User: What surface does this nanobody cover on its target, a glutaredoxin domain-containing protein?

Target: MRNSGSDMSVYVLVGRVDCPHCSSAMGLLRDSRIAVQYYSLNDSKWVLDLFKKSGIKTVPQIWDAEGNHIGGYTELKTLLKGD

Starting nanobody: QVQLQESGGGLVQAGGSLRLSCAASGRTFSIIAVGWFRQAPGTEREFVAAIIWFAGSTYYADSVKGRFTISIDKAKNTVYLQMNSLKPEDTAVYYCAASTLYSSRDGPDYWGQGTQVTVSS

The predicted pose of the binder on its target:
């Protein structure tokens, strides 16, 4: 299996510290052997404000390797469990 | 460490267009967001537009909404600012800036050197 030369071949999870649903989502991705890049909203007020202004109101928020928005933990679980 | 290099500035008549580029190098995998800011003489640096690297979501200052478009070419690690319908009040030094996942700040962590945009009437 080879990368086709496209970058961003990993899932992305936006979360925060002390977030049980974020931990659950990371666990689900790990158990499914899906590579993920984690971003914490705790890291930058500017980035936090940008996420809010772009419509990201809750965590976790997850994107697939192609940049498609999956949603939060519930949506990820449905996707990965085949429900 | 991320390095940012702007290009594409210049002199243009009102109503014209320019495309600015911001080439990122170094630890580009760590970039969360890239923004464009501008500063005219005697004023404070102001936000223009930003893009979330991995999602492509964008946000614009009201003064440029509808005229400017921010975009990204992830393969080239380059962010663009397409500036249309330029006005004399758009005259400024334009800076690209980035926030990364390894740094915690109340603003962007890394800044380019700036590129001058001058819009003549």
């Amino acid at each position: 299996m080879r990368n086709s030369g496209s970058d961003m071949s990993v899932y992305v999870l936006v979360g925060r510290v002390d977030c049980p649903h974020c931990s659950s989502a990371m666990g689900l991705l790990r158990d499914s052997r899906i590579a993920v890049q984690y971003y914490s909203l705790n890291d930058s007020k500017w980035v936090l404000d940008l996420f809010k202004k772009s419509g990201i109101k809750t965590v976790p928020q997850i994107w697939d390797a192609e940049g498609n928005h999956i949603g939060g933990y519930t949506e990820l679980k449905t996707l990965l469990k085949g429900d | 460490q991320v390095q940012l290099q702007e290009s594409g500035g210049g002199l243009v008549q009102a109503g014209g267009s320019l495309r600015l580029s911001c080439a990122a190098s170094g630890r580009t995998f760590s970039i969360i967001a890239v923004g464009w800011f501008r500063q005219a003489p005697g004023t404070e640096r102001e936000f223009v537009a930003a893009i979330i690297w991995f999602a492509g979501s964008t946000y614009y200052a009201d003064s440029v909404k509808g005229r400017f478009t921010i975009s990204i070419d992830k393969a080239k690690n380059t962010v663009y600012l397409q500036m249309n319908s330029l006005k004399p009040e758009d005259t400024a030094v334009y800076y690209c800036a980035a926030s990364t996942l390894y740094s915690s700040r109340d603003g962007p962590d890394y800044w380019g050197q700036g590129t001058q945009v001058t819009v003549s009437s």

Advisor: It covers a helical stretch of the target bearing W46, V47, L50 and F51, along with strand residues including V12, Q37, Y39 and W63. Numbering is sequential along each chain, without an antibody scheme. All structures and outcomes here come from computation, not laboratory measurement.

User: What does I52→Y do in the binder's CDR2?

Advisor: Predicted affinity falls sharply. Isoleucine rests against target F51, whereas the tyrosine mutant cannot be placed reliably. Its ring may be too bulky here.

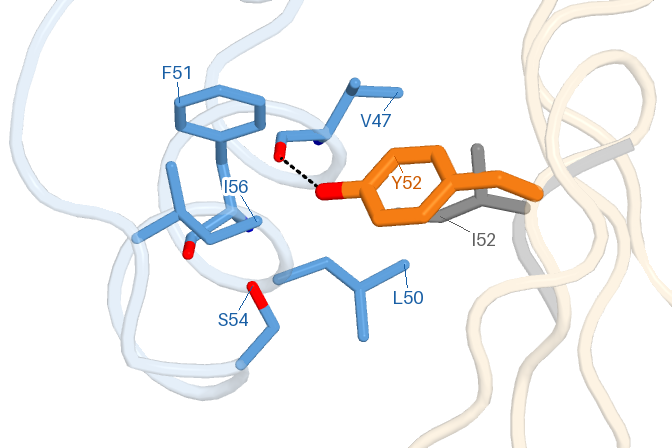
I52→Y, old side chain gray and new orange, with target V47, L50 and F51 in blue. Throughout, dashed lines are the polar contacts of just the one model drawn; some don't hold up in repeat predictions, and the text doesn't count them.

User: And S99→T, in CDR3?

Advisor: Predicted affinity holds about level. Serine touches target W46; threonine adds a hydrogen bond to it and reaches target V47. Other contacts come and go, perhaps cancelling the gain, and serine stays.

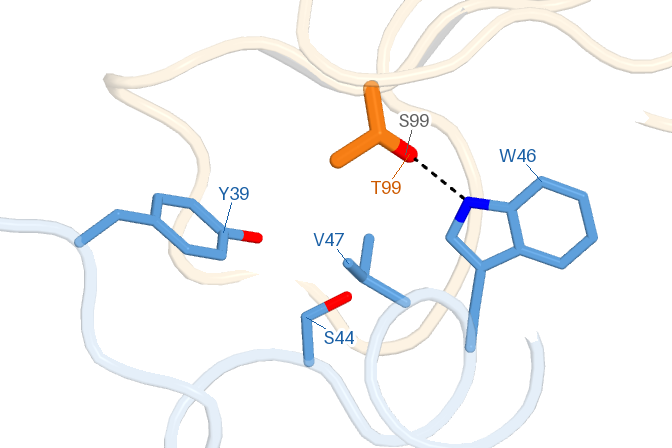
S99→T beside target W46 and V47.

User: What about S99→A?

Advisor: It roughly ties by the score and is not kept. Alanine still meets target W46, suggesting that the hydroxyl is dispensable in this design.

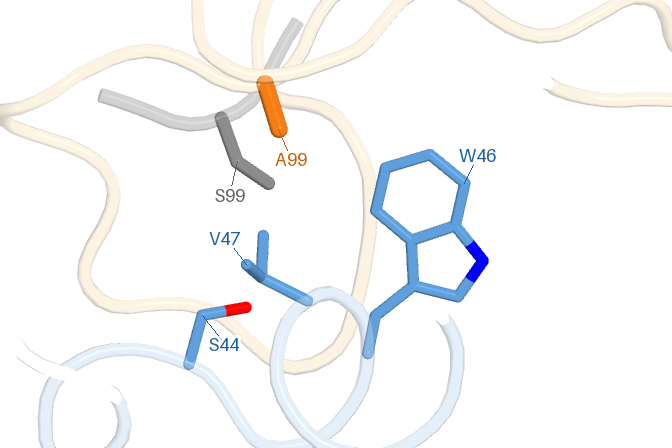
S99→A with target S44, W46 and V47.

User: How do G35→I and L101→S fare together?

Advisor: The mutant is expected to be a weaker binder. G35 in CDR1 grazes target W46, and L101 in CDR3 lies against target Q37 and Y39. No dependable pose emerges after the change, so added bulk or lost packing could be responsible.

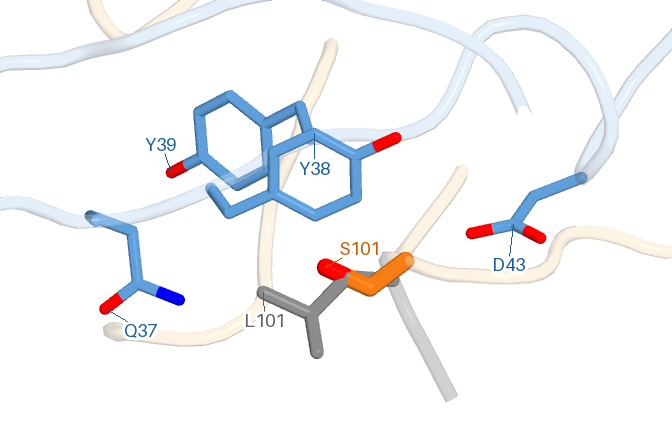
L101→S near target Q37 and Y39.

User: What about I32→L with L101→F?

Advisor: Predicted affinity rises greatly, making this the best design so far. In CDR1, L32 retains target Y39 and V47 and adds F51. Binder F101 retains target Q37 and Y39 and adds V12, while binder Y102 gains a hydrogen bond to target Q37. Fuller coverage of hydrophobic surface probably helps, though neither mutation can be credited alone. Both carry forward.

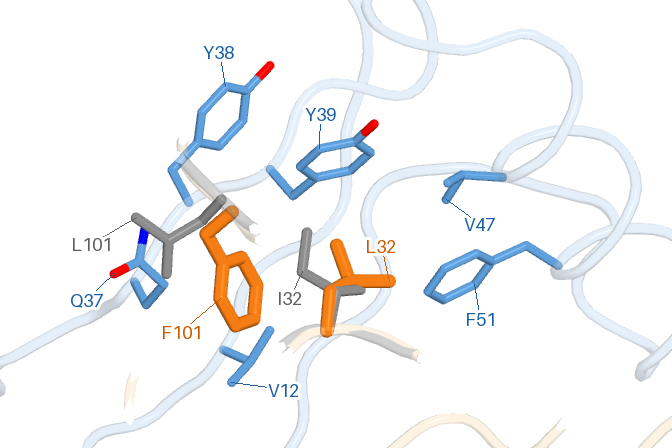
I32→L and L101→F with target V12, Q37, Y39, V47 and F51.

User: And F54→V with R105→K?

Advisor: This pair is inferior by the score. F54 in CDR2 spans target V12, F51 and W63, but valine reaches only W63. In CDR3, lysine preserves arginine's backbone hydrogen bond to target S44, so the missing ring seems the likelier cause.

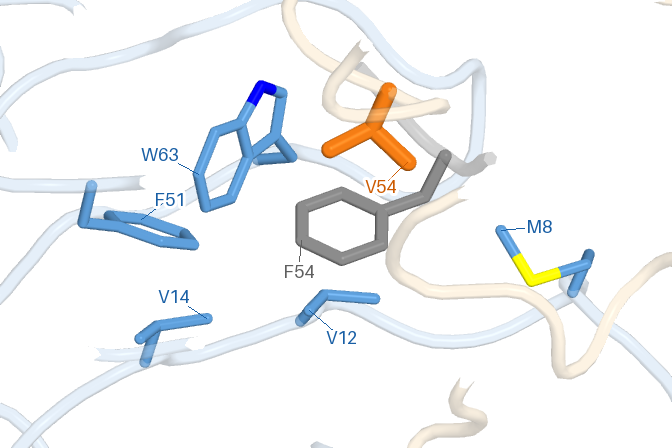
F54→V among target V12, F51 and W63.

User: What happens with L32→V and D106→N?

Advisor: Predicted affinity falls. The shorter valine keeps target Y39 but loses V47 and F51. Binder residue 106 only brushes the target either way, though binder R105 loses its bond to target S44. Either mutation could contribute.

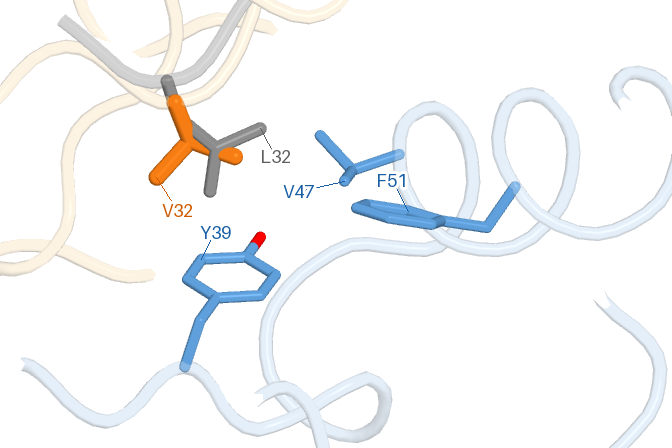
L32→V with target Y39, V47 and F51.

User: How does F101→P do?

Advisor: A much weaker binder is expected. Proline touches target Y38 and Y39, giving up V12 and Q37, and binder F54 loses target F51. Proline's short reach and constrained backbone may both disturb the fit.

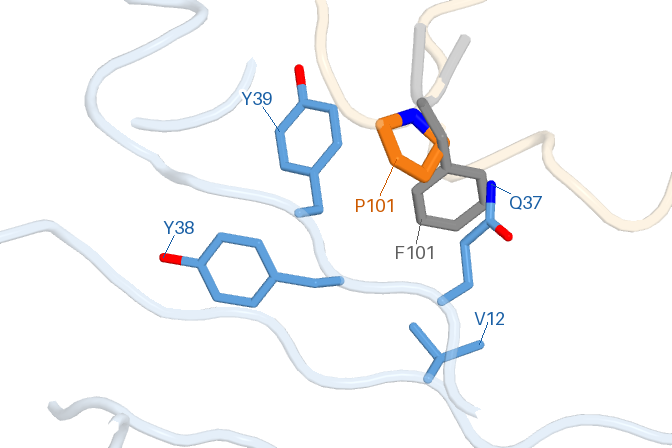
F101→P beside target V12, Q37, Y38 and Y39.

User: And F54→Y?

Advisor: By the score, it is inferior. Tyrosine stays on target W63, with a backbone hydrogen bond, but trades target V12 and F51 for G67. Its hydroxyl may be poorly suited to that nonpolar patch.

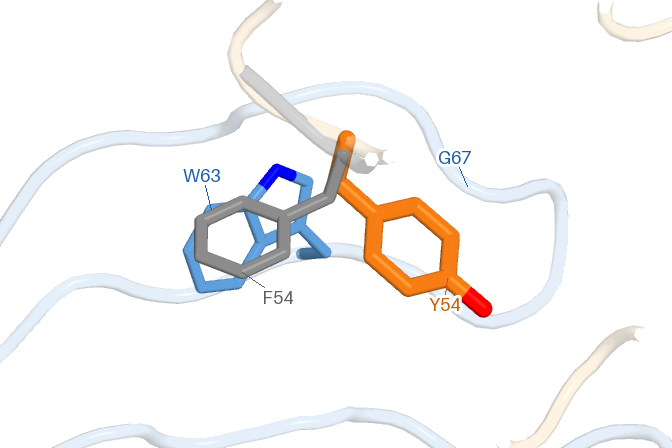
F54→Y with target W63 and G67.

User: What about A33→G plus S99→V?

Advisor: Predicted affinity falls steeply. Beforehand, A33 in CDR1 skims target L50, and binder S99 now hydrogen-bonds to target W46. The mutant's pose is uncertain, so contacts cannot settle the cause.

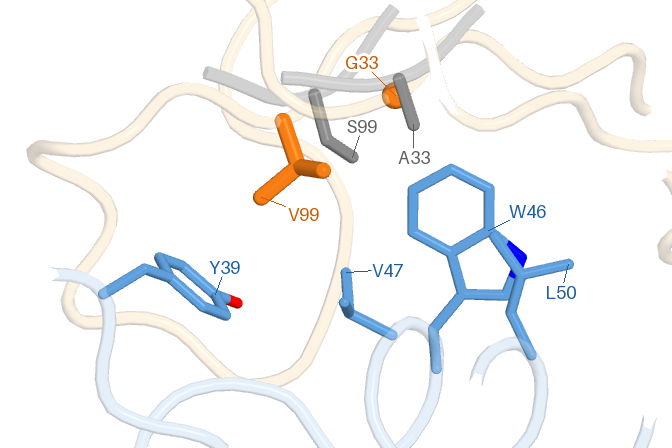
A33→G and S99→V near target W46, V47 and L50.

User: What does D106→R do?

Advisor: It is far inferior by the score. Both side chains only graze target S44, K45 and W46, but binder R105 loses its bond to target S44. A positive charge near target K45 may unsettle the loop.

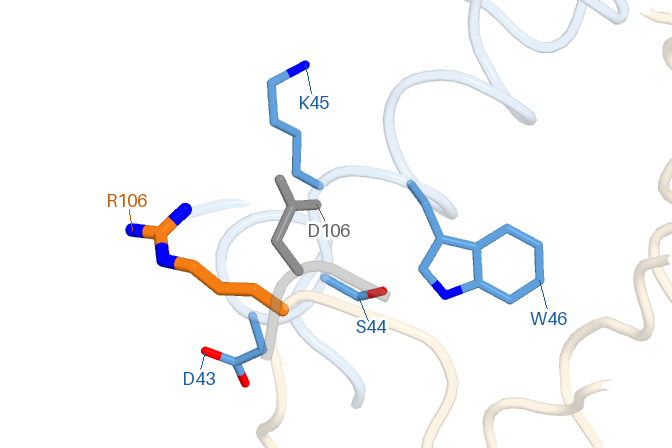
D106→R beside target S44, K45 and W46.

User: And D109→E?

Advisor: This mutant is expected to be a stronger binder and becomes the best design so far. Neither version of this CDR3 residue consistently touches the target. However, binder D106 gains backbone-to-backbone hydrogen bonds with target K45 and W46, and binder A50 meets target W46. The longer side chain may help indirectly, by changing how the loop sits.

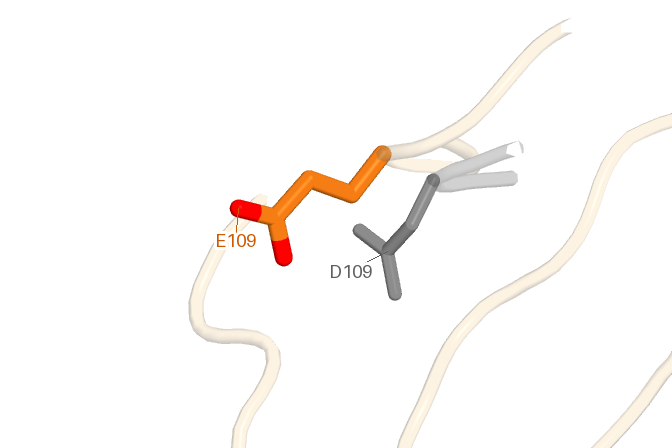
D109→E, with no target residue near enough to draw.

User: How about F54→Q with S99→P?

Advisor: Predicted affinity falls. Polar glutamine keeps target W63 but exchanges V12 and F51 for G67. Proline lies against target Y39, W46 and V47, without serine's hydrogen bond. The binder also shifts position, making the effects hard to separate.

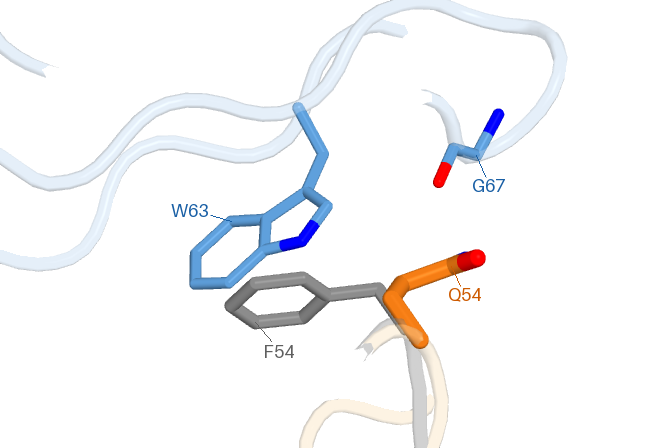
F54→Q with target W63 and G67.

User: What do T58→I and G107→D give?

Advisor: The pair is superior by the score and is kept in the best design so far. Position 58 in CDR2 has no lasting target contact before or after. In CDR3, glycine brushes target S44 and W46, and aspartate only W46. Binder D106 now bonds to the backbone of target K45 through its side chain instead of its backbone, but the contacts do not clearly explain the gain.

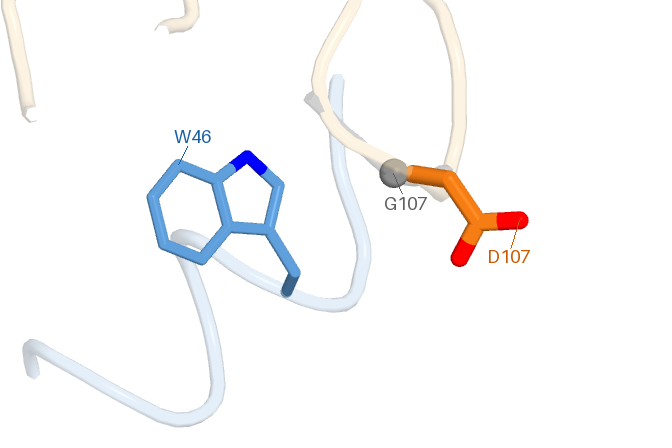
G107→D near target W46.

User: And T100→A?

Advisor: There is a large fall in predicted affinity. Either residue scarcely meets target Y39, yet hydrogen bonds vanish from binder Y102 to target Q37 and from binder D106 to target K45. Threonine may support the shape of CDR3.

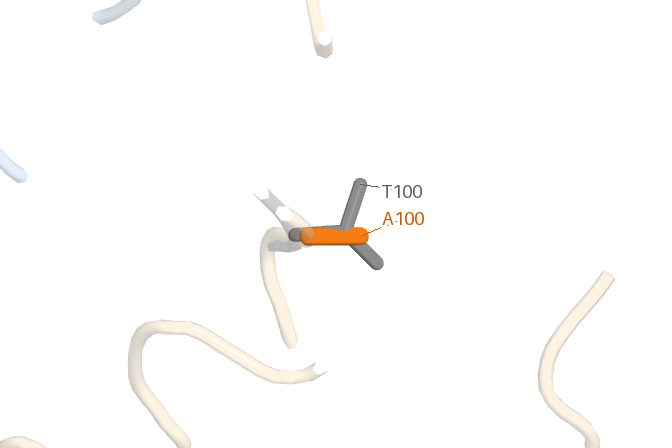
T100→A, with no target residue within drawing range.

User: What does Y102→R do?

Advisor: It is expected to weaken binding. Tyrosine hydrogen-bonds to target Q37, whereas arginine finds no stable partner, perhaps because it is more flexible.

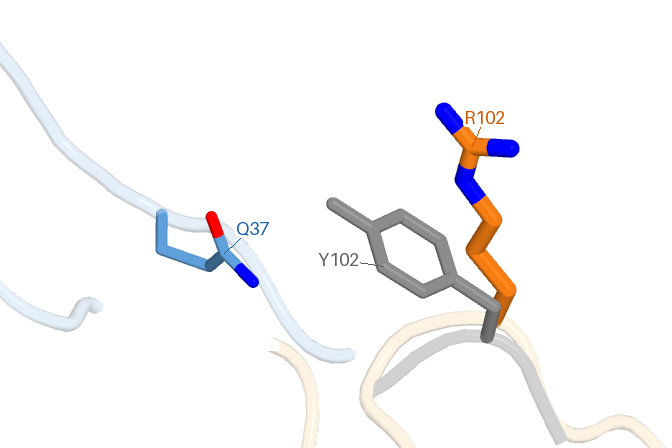
Y102→R beside target Q37.

User: How do F29→S and F101→T fare?

Advisor: The mutant is far inferior by the score. In CDR1, serine gains a backbone hydrogen bond to target Y39, where F29 has no regular contact. Threonine, however, loses target V12, Q37 and Y39, and binder Y102 loses its hydrogen bond. Removing the F101 ring probably dominates, consistent with the proline result there.

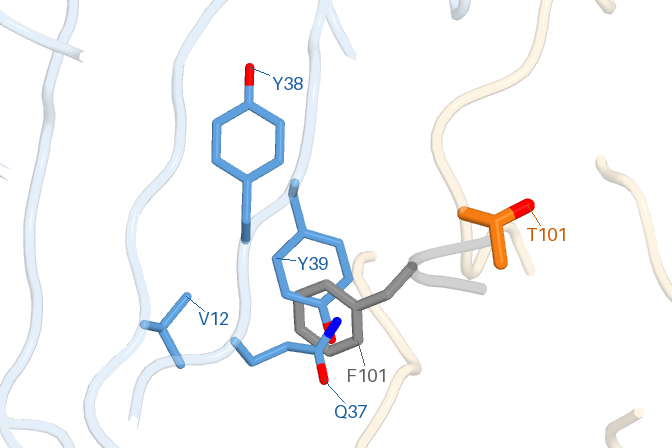
F101→T with target V12, Q37 and Y39.

User: What about R105→Y with P108→A?

Advisor: Predicted affinity falls a long way. The backbone bonds from binder R105 to target D43 and S44 disappear, and binder residue 108 moves from target W46 to D43 as the pose changes. Either mutation might reshape CDR3.

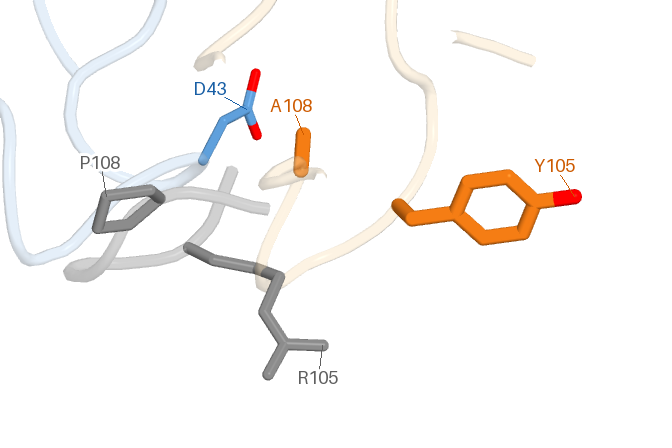
R105→Y and P108→A near target D43.

User: And F29→S with Y102→R?

Advisor: The prediction is a weaker binder. Binder position 29 has no persistent contact either way, and arginine again forfeits the bond to target Q37. That loss may suffice, since Y102→R alone is also inferior by the score.

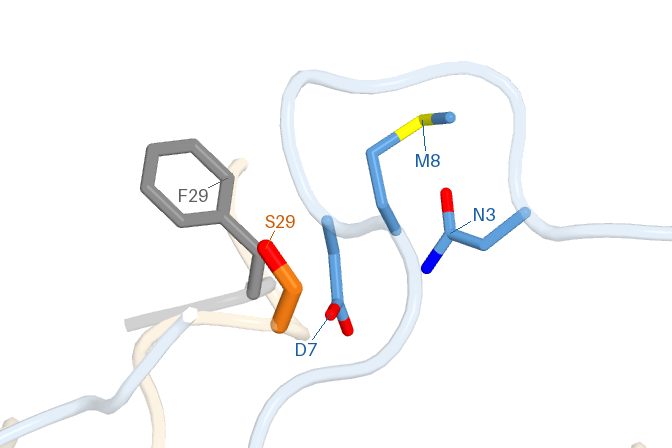
F29→S with target N3, D7 and M8.

User: Which design is best overall?

Advisor: The one carrying I32→L, T58→I, L101→F, G107→D and D109→E. Its predicted affinity is far above the starting design's, and its interface is modelled with confidence.

Final nanobody: QVQLQESGGGLVQAGGSLRLSCAASGRTFSILAVGWFRQAPGTEREFVAAIIWFAGSIYYADSVKGRFTISIDKAKNTVYLQMNSLKPEDTAVYYCAASTFYSSRDDPEYWGQGTQVTVSS

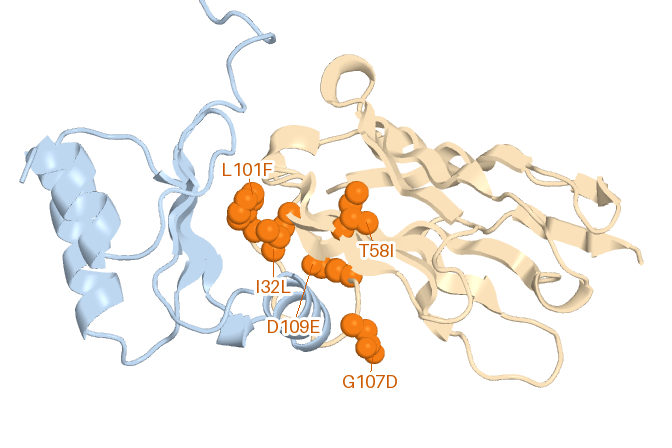
The final complex, target pale blue and binder pale orange, with side chains changed from the start as orange spheres.

User: What does this target want from a binder?

Advisor: The predictions favor well-fitted hydrophobic side chains: binder L32 on target Y39 and V47, binder I52 on target F51, binder F54 across target V12, F51 and W63, and binder F101 over target V12, Q37 and Y39. Target W46 is surrounded by binder A33, F37, S99 and P108, with serine, threonine and alanine about equal at 99 in the starting design.

They also favor hydrogen bonds from binder Y102 to target Q37, and from binder R105 and D106 to the target stretch from D43 to W46. Binder T100, E109 and the I58 and D107 pair appear to help indirectly.

The predictions argue against tyrosine at binder position 52, smaller or more polar replacements for either F54 or F101, arginine at 102 or 106, and trimming T100 merely because it makes little contact.